# Fitting a minibinder to a DUF1573 domain

A proline sits in a loop of the target, a DUF1573 domain-containing protein from a Bacteroidota bacterium, offering its nonpolar ring as a surface for aromatic side chains. Beside it run strands that mix leucines with polar and charged residues.

Target sequence: MRSVLWWGGLALAWAQGVLQVAPVEHPFGRVRQGTLVKATFTLRNSGTEAVQIQDIKPSCNCSVLSWERRTLLPGDSLKVEATFNTAGKVGRQRKSFAVLSTAQNSPLLFYLVGEVEASTPYGDE

Starting minibinder, 67 residues: QKYNWESFIRRLLDREGPDGVVEHMQMFPESERRDIVRTIREVVRRKGSERYERLLELAEREFGFSQ

Predicted starting complex, target first:
């Protein structure tokens, strides 16, 4: 008769949702002022429990996010499209977004990073 | 609490410093900002870290002190 009792064998009592985002930072390079910068990020539930995405908030009113509202089971992925309006912006830009969810590591941040060049009054046509 | 604010604040503080934390706090409604300030206060009481004391000073100045 064998004993199967182990002390630290399994932390199975700790079911938790964990989100990962890829990429954490999306470089958009250099764009002219007025360009709409679009980027796709992938959220993945790398945990052992379902995760609900409650909201994804931009750091400023200059950005919009689009994603499918559904529960992420363990191993599921979800694409998030971010759009950054560069109108009225010049120079280095670093825009952050917060994923609010039931995951243990909520809130989770991801970023758009790049440079916005000023438009000239006569050169844009 | 709805989120693990201590972990979030620590990660953000390490990455962007106290000014960065205060900037990102604007993304959240007042009730959550209140939870964040309470969390910062608790860490200051527990650890006495200069960075967290600076963060608390900036956050209270920017958002006021709420009960």
């Amino acid at each position: 008769m064998r004993s199967v009792l182990w002390w630290g064998g399994l932390a199975l009592a700790w079911a938790q949702g964990v989100l990962q985002v890829a990429p954490v930072e999306h470089p958009f390079g250099r764009v002219r002022q007025g360009t709409l910068v679009k980027a796709t990020f992938t959220l993945r539930n790398s945990g052992t429990e379902a995760v609900q995405i409650q909201d994804i908030k931009p750091s400023c009113n200059c950005s919009v996010l689009s994603w499918e509202r559904r529960t992420l089971l363990p191993g599921d992925s979800l694409k998030v499209e971010a759009t950054f309006n560069t109108a009225g912006k010049v120079g280095r830009q670093r825009k952050s977004f917060a994923v609010l969810s039931t995951a243990q590591n909520s809130p989770l941040l991801f970023y758009l990073v790049g440079e916005v060049e000023a438009s000239t009054p006569y050169g844009d046509e | 609490q709805k989120y693990n604010w201590e972990s979030f604040i620590r990660r953000l503080l390490d990455r962007e410093g106290p000014d960065g934390v205060v900037e990102h706090m604007q993304m959240f409604p007042e009730s959550e900002r209140r939870d964040i300030v309470r969390t910062i206060r608790e860490v200051v009481r527990r650890k006495g870290s200069e960075r967290y004391e600076r963060l608390l000073e900036l956050a209270e100045r920017e958002f006021g002190f709420s009960q």

Nothing here was measured at the bench: all structures and effects on binding are computed.

That proline, P107, is initially surrounded by the binder's Y3, W5, F8 and F28. The binder's first helix also meets target L109, Y111, E25 and R94, while its second lies against target K57, S59 and S96 to A98. Each mutant is made from, and compared with, the current lead, meaning the best design so far.

## 1. R15→K

With lysine replacing arginine in helix 1, the modelled interface is about the same. K15 keeps the salt bridge to target E25 and stays near the like charge of R94, though it no longer rests on Y111. Either positive side chain appears to serve. The starting design remains the current lead.

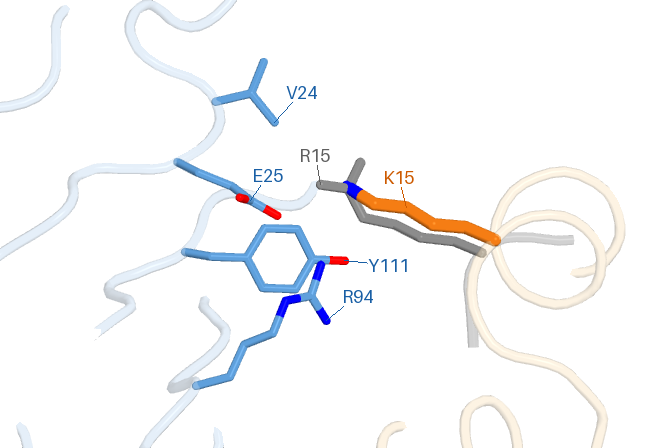
R15→K, with the old side chain gray, the new one orange, and target V24, E25, R94 and Y111 blue. The close-ups each come from a single predicted structure, whose polar contacts are dashed; some don't hold up in repeat predictions, and the text doesn't count them.

## 2. Q26→S/P29→S

Two serines, in helix 2 and the following loop, improve the modelled interface greatly. Their contacts do not explain why: before and after, position 26 has no stable partner and position 29 only grazes target K57.

Elsewhere, binder R15 and H24 gain hydrogen bonds to target Y111, giving up their respective links to E25 and S96. The serines may let the binder settle differently, but neither can be credited alone. This mutant becomes the current lead.

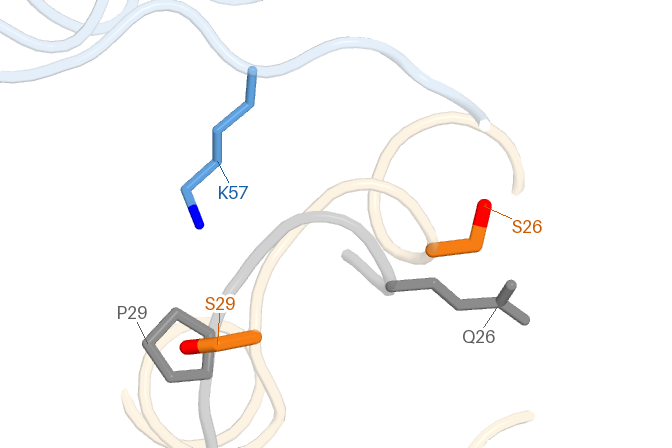
Q26→S/P29→S, shown with target K57.

## 3. L12→A

The modelled interface deteriorates sharply when this helix 1 leucine shrinks to alanine. L12 lay against target L109, which A12 hardly reaches. Binder H24 also loses L109, and binder E16 loses its salt bridge to target R94. The leucine's bulk probably supports the surrounding contacts, and it stays.

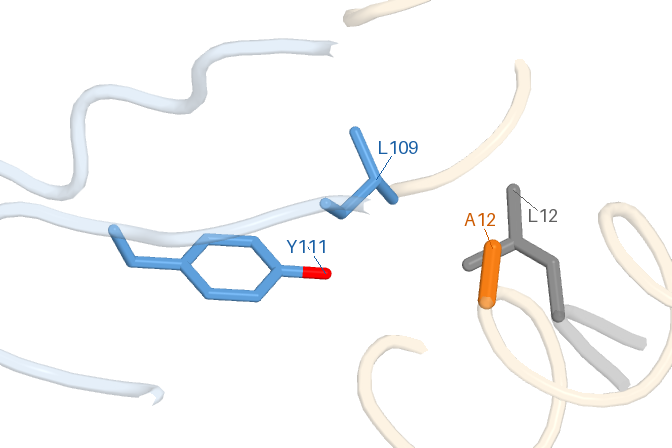
L12→A beside target L109 and Y111.

## 4. R11→V

Valine at this helix 1 position makes little difference to the modelled interface. The arginine's hydrogen bond to the backbone of target P107 disappears, and V11 finds no lasting contact, suggesting that the bond is dispensable. The current lead is unchanged.

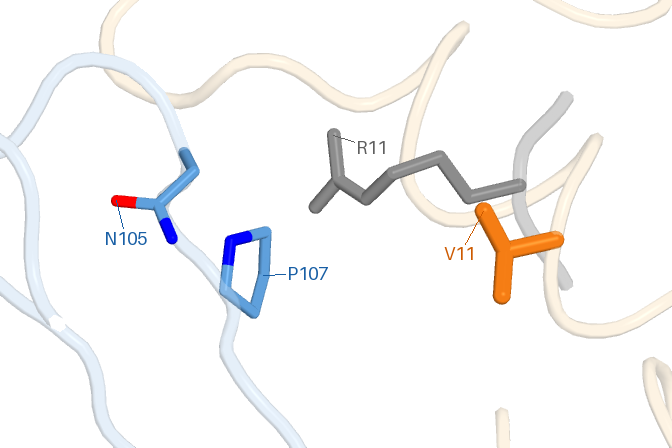
R11→V with target N105 and P107.

## 5. E16→P

Proline in helix 1 makes the modelled interface deteriorate severely. E16 formed a salt bridge with target R94 and a hydrogen bond with Y111, and P16 offers neither. Lacking a backbone amide hydrogen, proline may also distort the helix. E16 is retained.

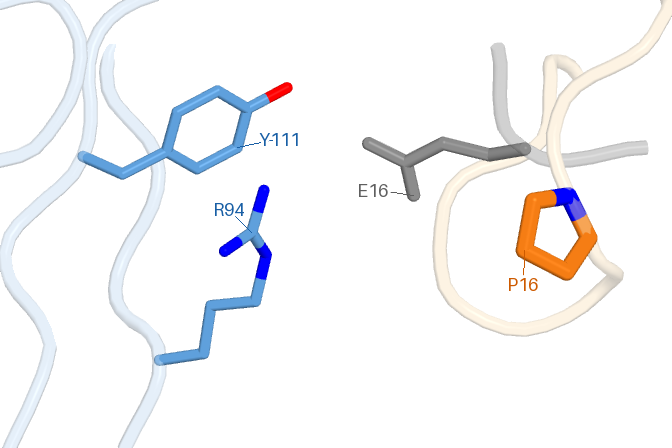
E16→P near target R94 and Y111.

## 6. R15→E/H24→R

This pair, spanning helices 1 and 2, brings a large deterioration in the modelled interface. Both positions lose hydrogen bonds to target Y111. R24 also leaves target L109 for S96 and puts a positive charge near R94. Repulsion and lost packing are plausible causes, though the mutations cannot be judged separately. Neither is kept.

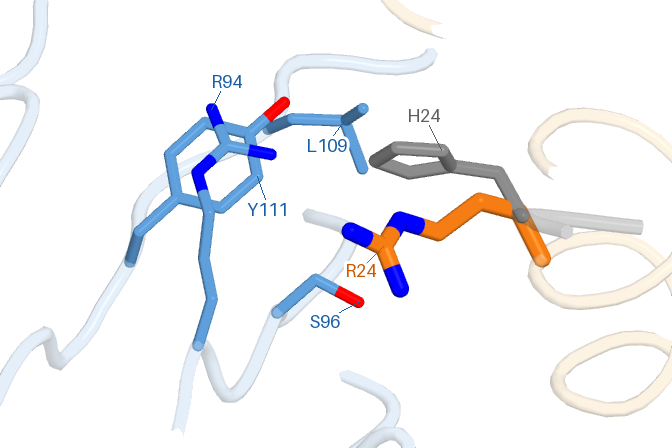
H24→R among target R94, S96, L109 and Y111.

## 7. E16→V

With valine at position 16, the modelled interface deteriorates. Its nonpolar side chain cannot replace glutamate's bonds to target R94 and Y111, and farther away, binder Y3 and N4 let go of target S96. This suggests that the earlier trouble with proline went beyond helix geometry. The current lead stands.

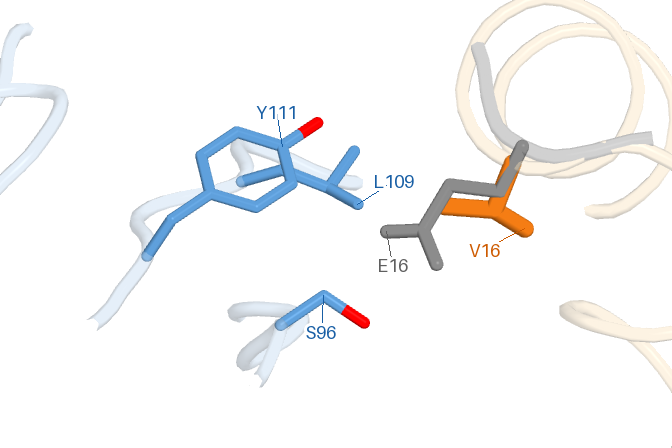
E16→V with target S96, L109 and Y111, the old binder superimposed on the new pose.

## 8. E16→F/M27→V

The modelled interface deteriorates badly under these two mutations. F16 merely brushes target R94 and Y111, where glutamate bonded to both. In helix 2, the shorter V27 keeps target S59 and A98 but loses methionine's reach to S96 and L109. Either loss could matter, and both mutations are dropped.

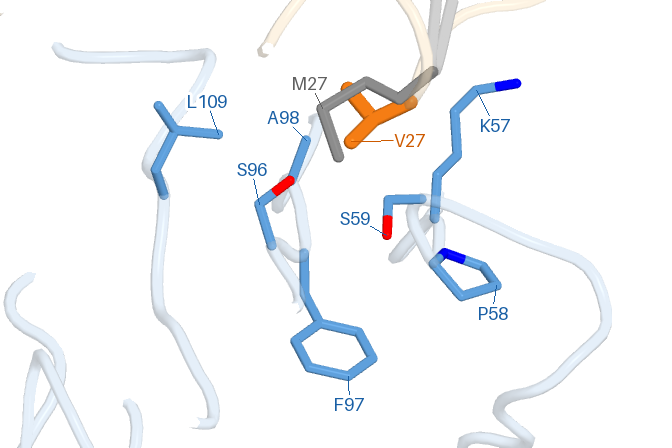
M27→V with target residues including S59, S96, A98 and L109.

## 9. R11→E

Reversing the charge at position 11 improves the modelled interface. E11 gives up the hydrogen bond to the backbone of target P107 and gains no steady partner. Valine did the same without benefit, so contacts do not account for the result. A negative charge may better complement a site bearing K57, R94 and K95. E11 joins the current lead.

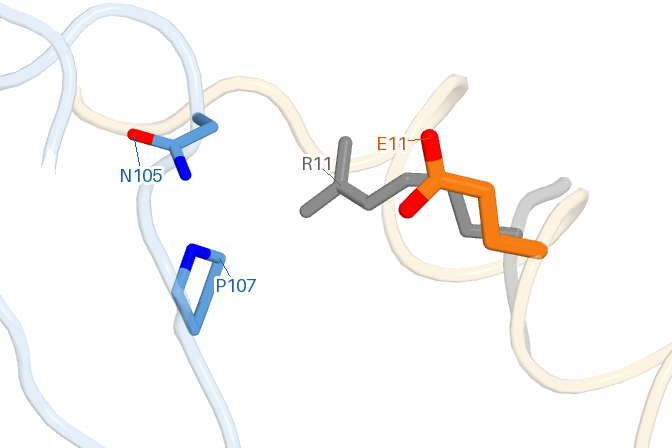
R11→E alongside target N105 and P107.

## 10. R15→K

Lysine, now in a binder carrying E11 and both serines, leaves the modelled interface essentially unchanged. It loses arginine's hydrogen bond to target Y111 but also avoids the like charge of R94, so the effects may cancel. The current lead keeps R15.

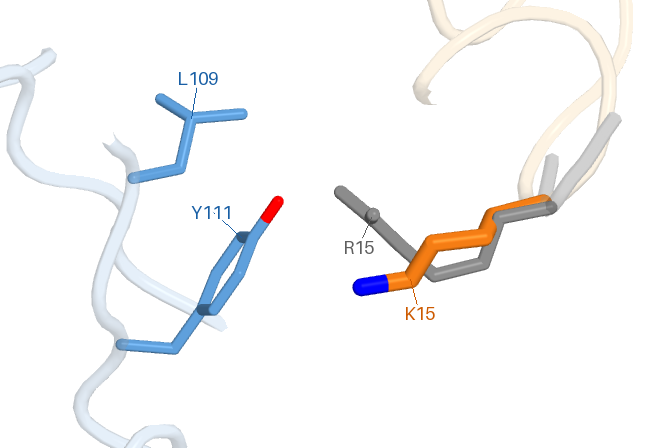
R15→K with target L109 and Y111.

## 11. F8→Y/M27→L

Together, these mutations cause the modelled interface to deteriorate steeply. Y8 still touches target P107 and L109, but L27 leaves target S96, A98 and L109 to lie along P58, S59 and C60. Binder E16 loses its salt bridge to target R94. The added hydroxyl, the branched leucine or both may shift the binder. Neither goes forward.

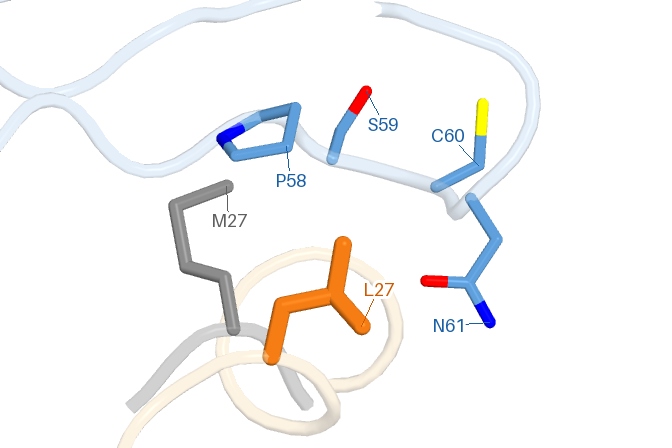
M27→L by target P58, S59, C60 and N61, with the old binder overlaid on the new pose.

## 12. L12→I/R15→E

The modelled interface deteriorates with this helix 1 pair. I12 sits against target L109, which L12 only skims in the current lead, while E15 loses arginine's hydrogen bond to target Y111. That loss, or isoleucine's weaker preference for helices, could be responsible. The mutant is set aside.

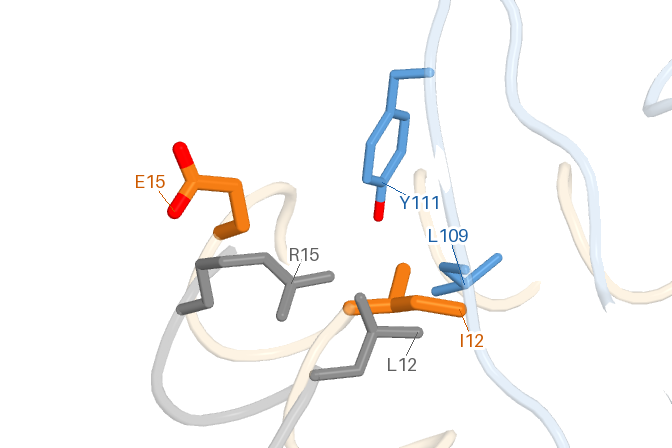
L12→I/R15→E near target L109 and Y111.

## 13. K2→N/E16→D

Asparagine in the opening loop and aspartate in helix 1 make the modelled interface deteriorate. Position 2 loses only a glancing contact with target Q54, whereas position 16 loses its salt bridge to target R94. Aspartate keeps the charge but is one carbon shorter, so reach may be the problem, although its effect is not isolated. The current lead holds.

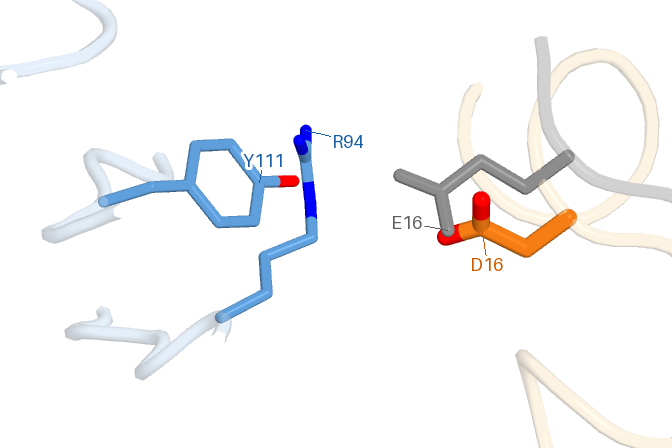
E16→D with target R94 and Y111.

## 14. R10→K

Exchanging one positive residue for another in helix 1 leaves the modelled interface much as it was. Neither side chain consistently meets the target, which probably explains the tolerance. R10 stays.

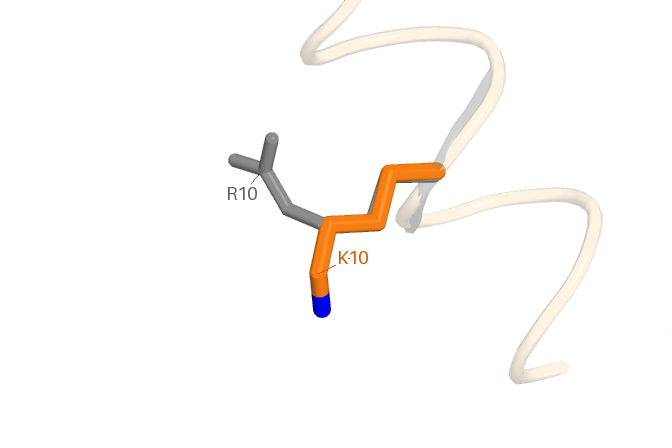
R10→K, with no target residue near enough to draw.

## 15. E53→R

The modelled interface holds steady after this charge reversal in helix 4. Position 53 has no stable target contact with either residue, so its charge seems to matter little. The mutation is not adopted.

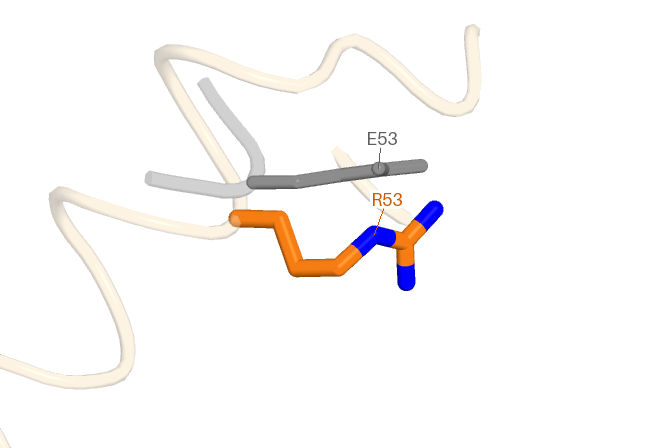
E53→R, with no target residue within drawing range.

## 16. W5→Y

A smaller aromatic ring at the start of helix 1 yields a comparable modelled interface. Tyrosine rests on target P107 as tryptophan did, suggesting that one ring is enough here. The current lead retains W5.

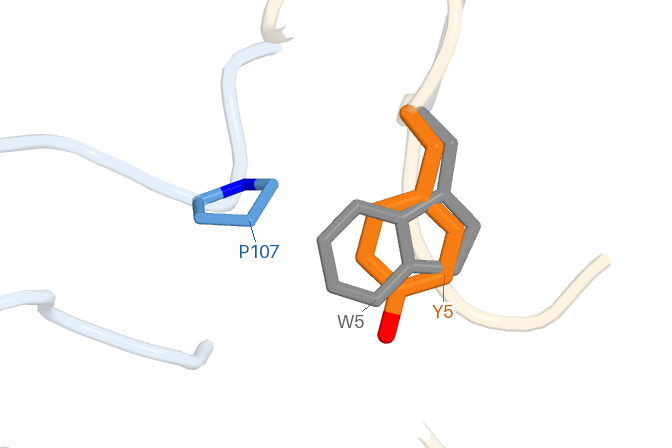
W5→Y next to target P107.

## 17. F8→I

When isoleucine replaces this helix 1 phenylalanine, the modelled interface deteriorates. Both contact target P107 and L109, but their neighbours rearrange: binder H24 loses target L109, and binder R15 trades its bond with target Y111 for a salt bridge to E25. The flat ring probably fits better than a branched chain. F8 remains.

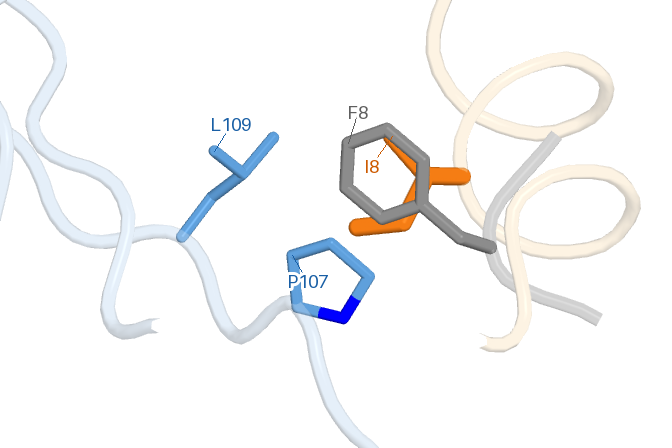
F8→I against target P107 and L109.

## 18. Y3→K/E32→N

This mutant's modelled interface deteriorates drastically. In the current lead, loop residue Y3 hydrogen-bonds to target Q54 and nestles against L100, S106 and P107, while E32 in helix 3 pairs with target K57. The mutant cannot be placed reliably, so its contacts are unknown. Losing either anchor might explain the result, and both are retained.

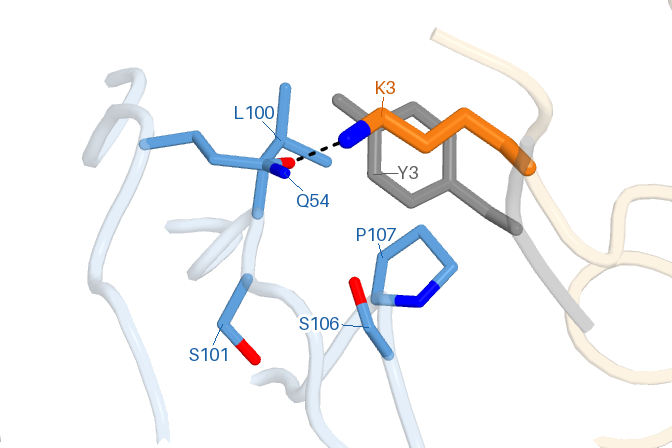
Y3→K with target Q54, L100, S101, S106 and P107.

## 19. R15→K/E16→N

Changing these helix 1 neighbours together improves the modelled interface. N16 replaces the salt bridge to target R94 with hydrogen bonds to its side chain and backbone. K15 loses the hydrogen bond to target Y111 but forms a salt bridge with E25 and lies against Y111 and R94, despite the latter's like charge. Binder E11 now reaches target L109 and Y111.

Lysine alone made little difference twice, which points to asparagine or to cooperation between the two. This mutant becomes the current lead.

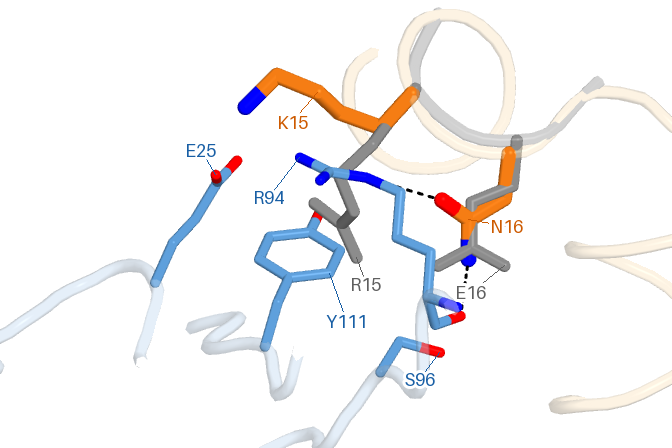
R15→K/E16→N with target E25, R94, S96 and Y111, the old binder aligned to the new pose.

## What this target wants from a binder

The best design overall is mutant 19, carrying R11→E/R15→K/E16→N/Q26→S/P29→S. Its modelled interface is greatly improved over the start and is predicted with confidence.

Final sequence: QKYNWESFIRELLDKNGPDGVVEHMSMFSESERRDIVRTIREVVRRKGSERYERLLELAEREFGFSQ

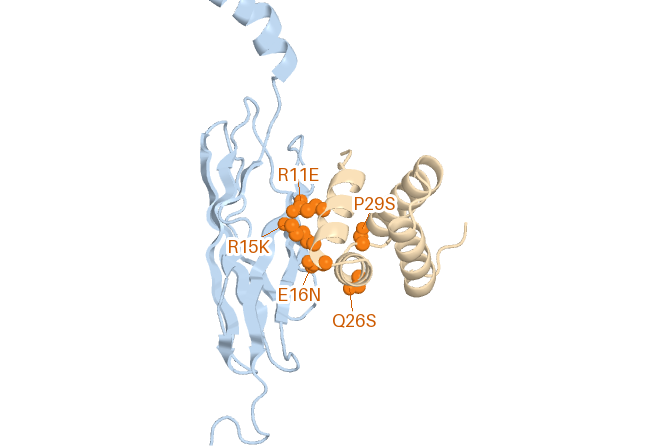
The final complex, with the target pale blue, the binder pale orange and side chains that differ from the start as orange spheres.

The predictions favor a nonpolar cover over target P107 and L109: aromatic rings at binder positions 3, 5 and 8, and leucine at 12. Position 5 accepts tryptophan or tyrosine, while 8 prefers phenylalanine to isoleucine. Binder N4 adds a backbone hydrogen bond to target S106.

At the polar edge, they favor a side chain at binder position 16 that bonds to target R94, either glutamate or, alongside K15, asparagine. Position 15 accommodates arginine or lysine, and glutamate does best of the residues tried at 11.

Across the site, binder H24 and M27 lie against the target's stretch around S59, and binder F28 meets target K57 and L100. The binder's acidic E23 and E32 pair with target K95 and K57, respectively. Serines at 26 and 29 are favored as a pair, apparently indirectly.

The predictions argue against alanine at 12 and against side chains at 16 that lose their hold on target R94. Replacing binder Y3, H24, M27 or E32, or making position 15 acidic, also looks risky, though that evidence comes only from double mutants.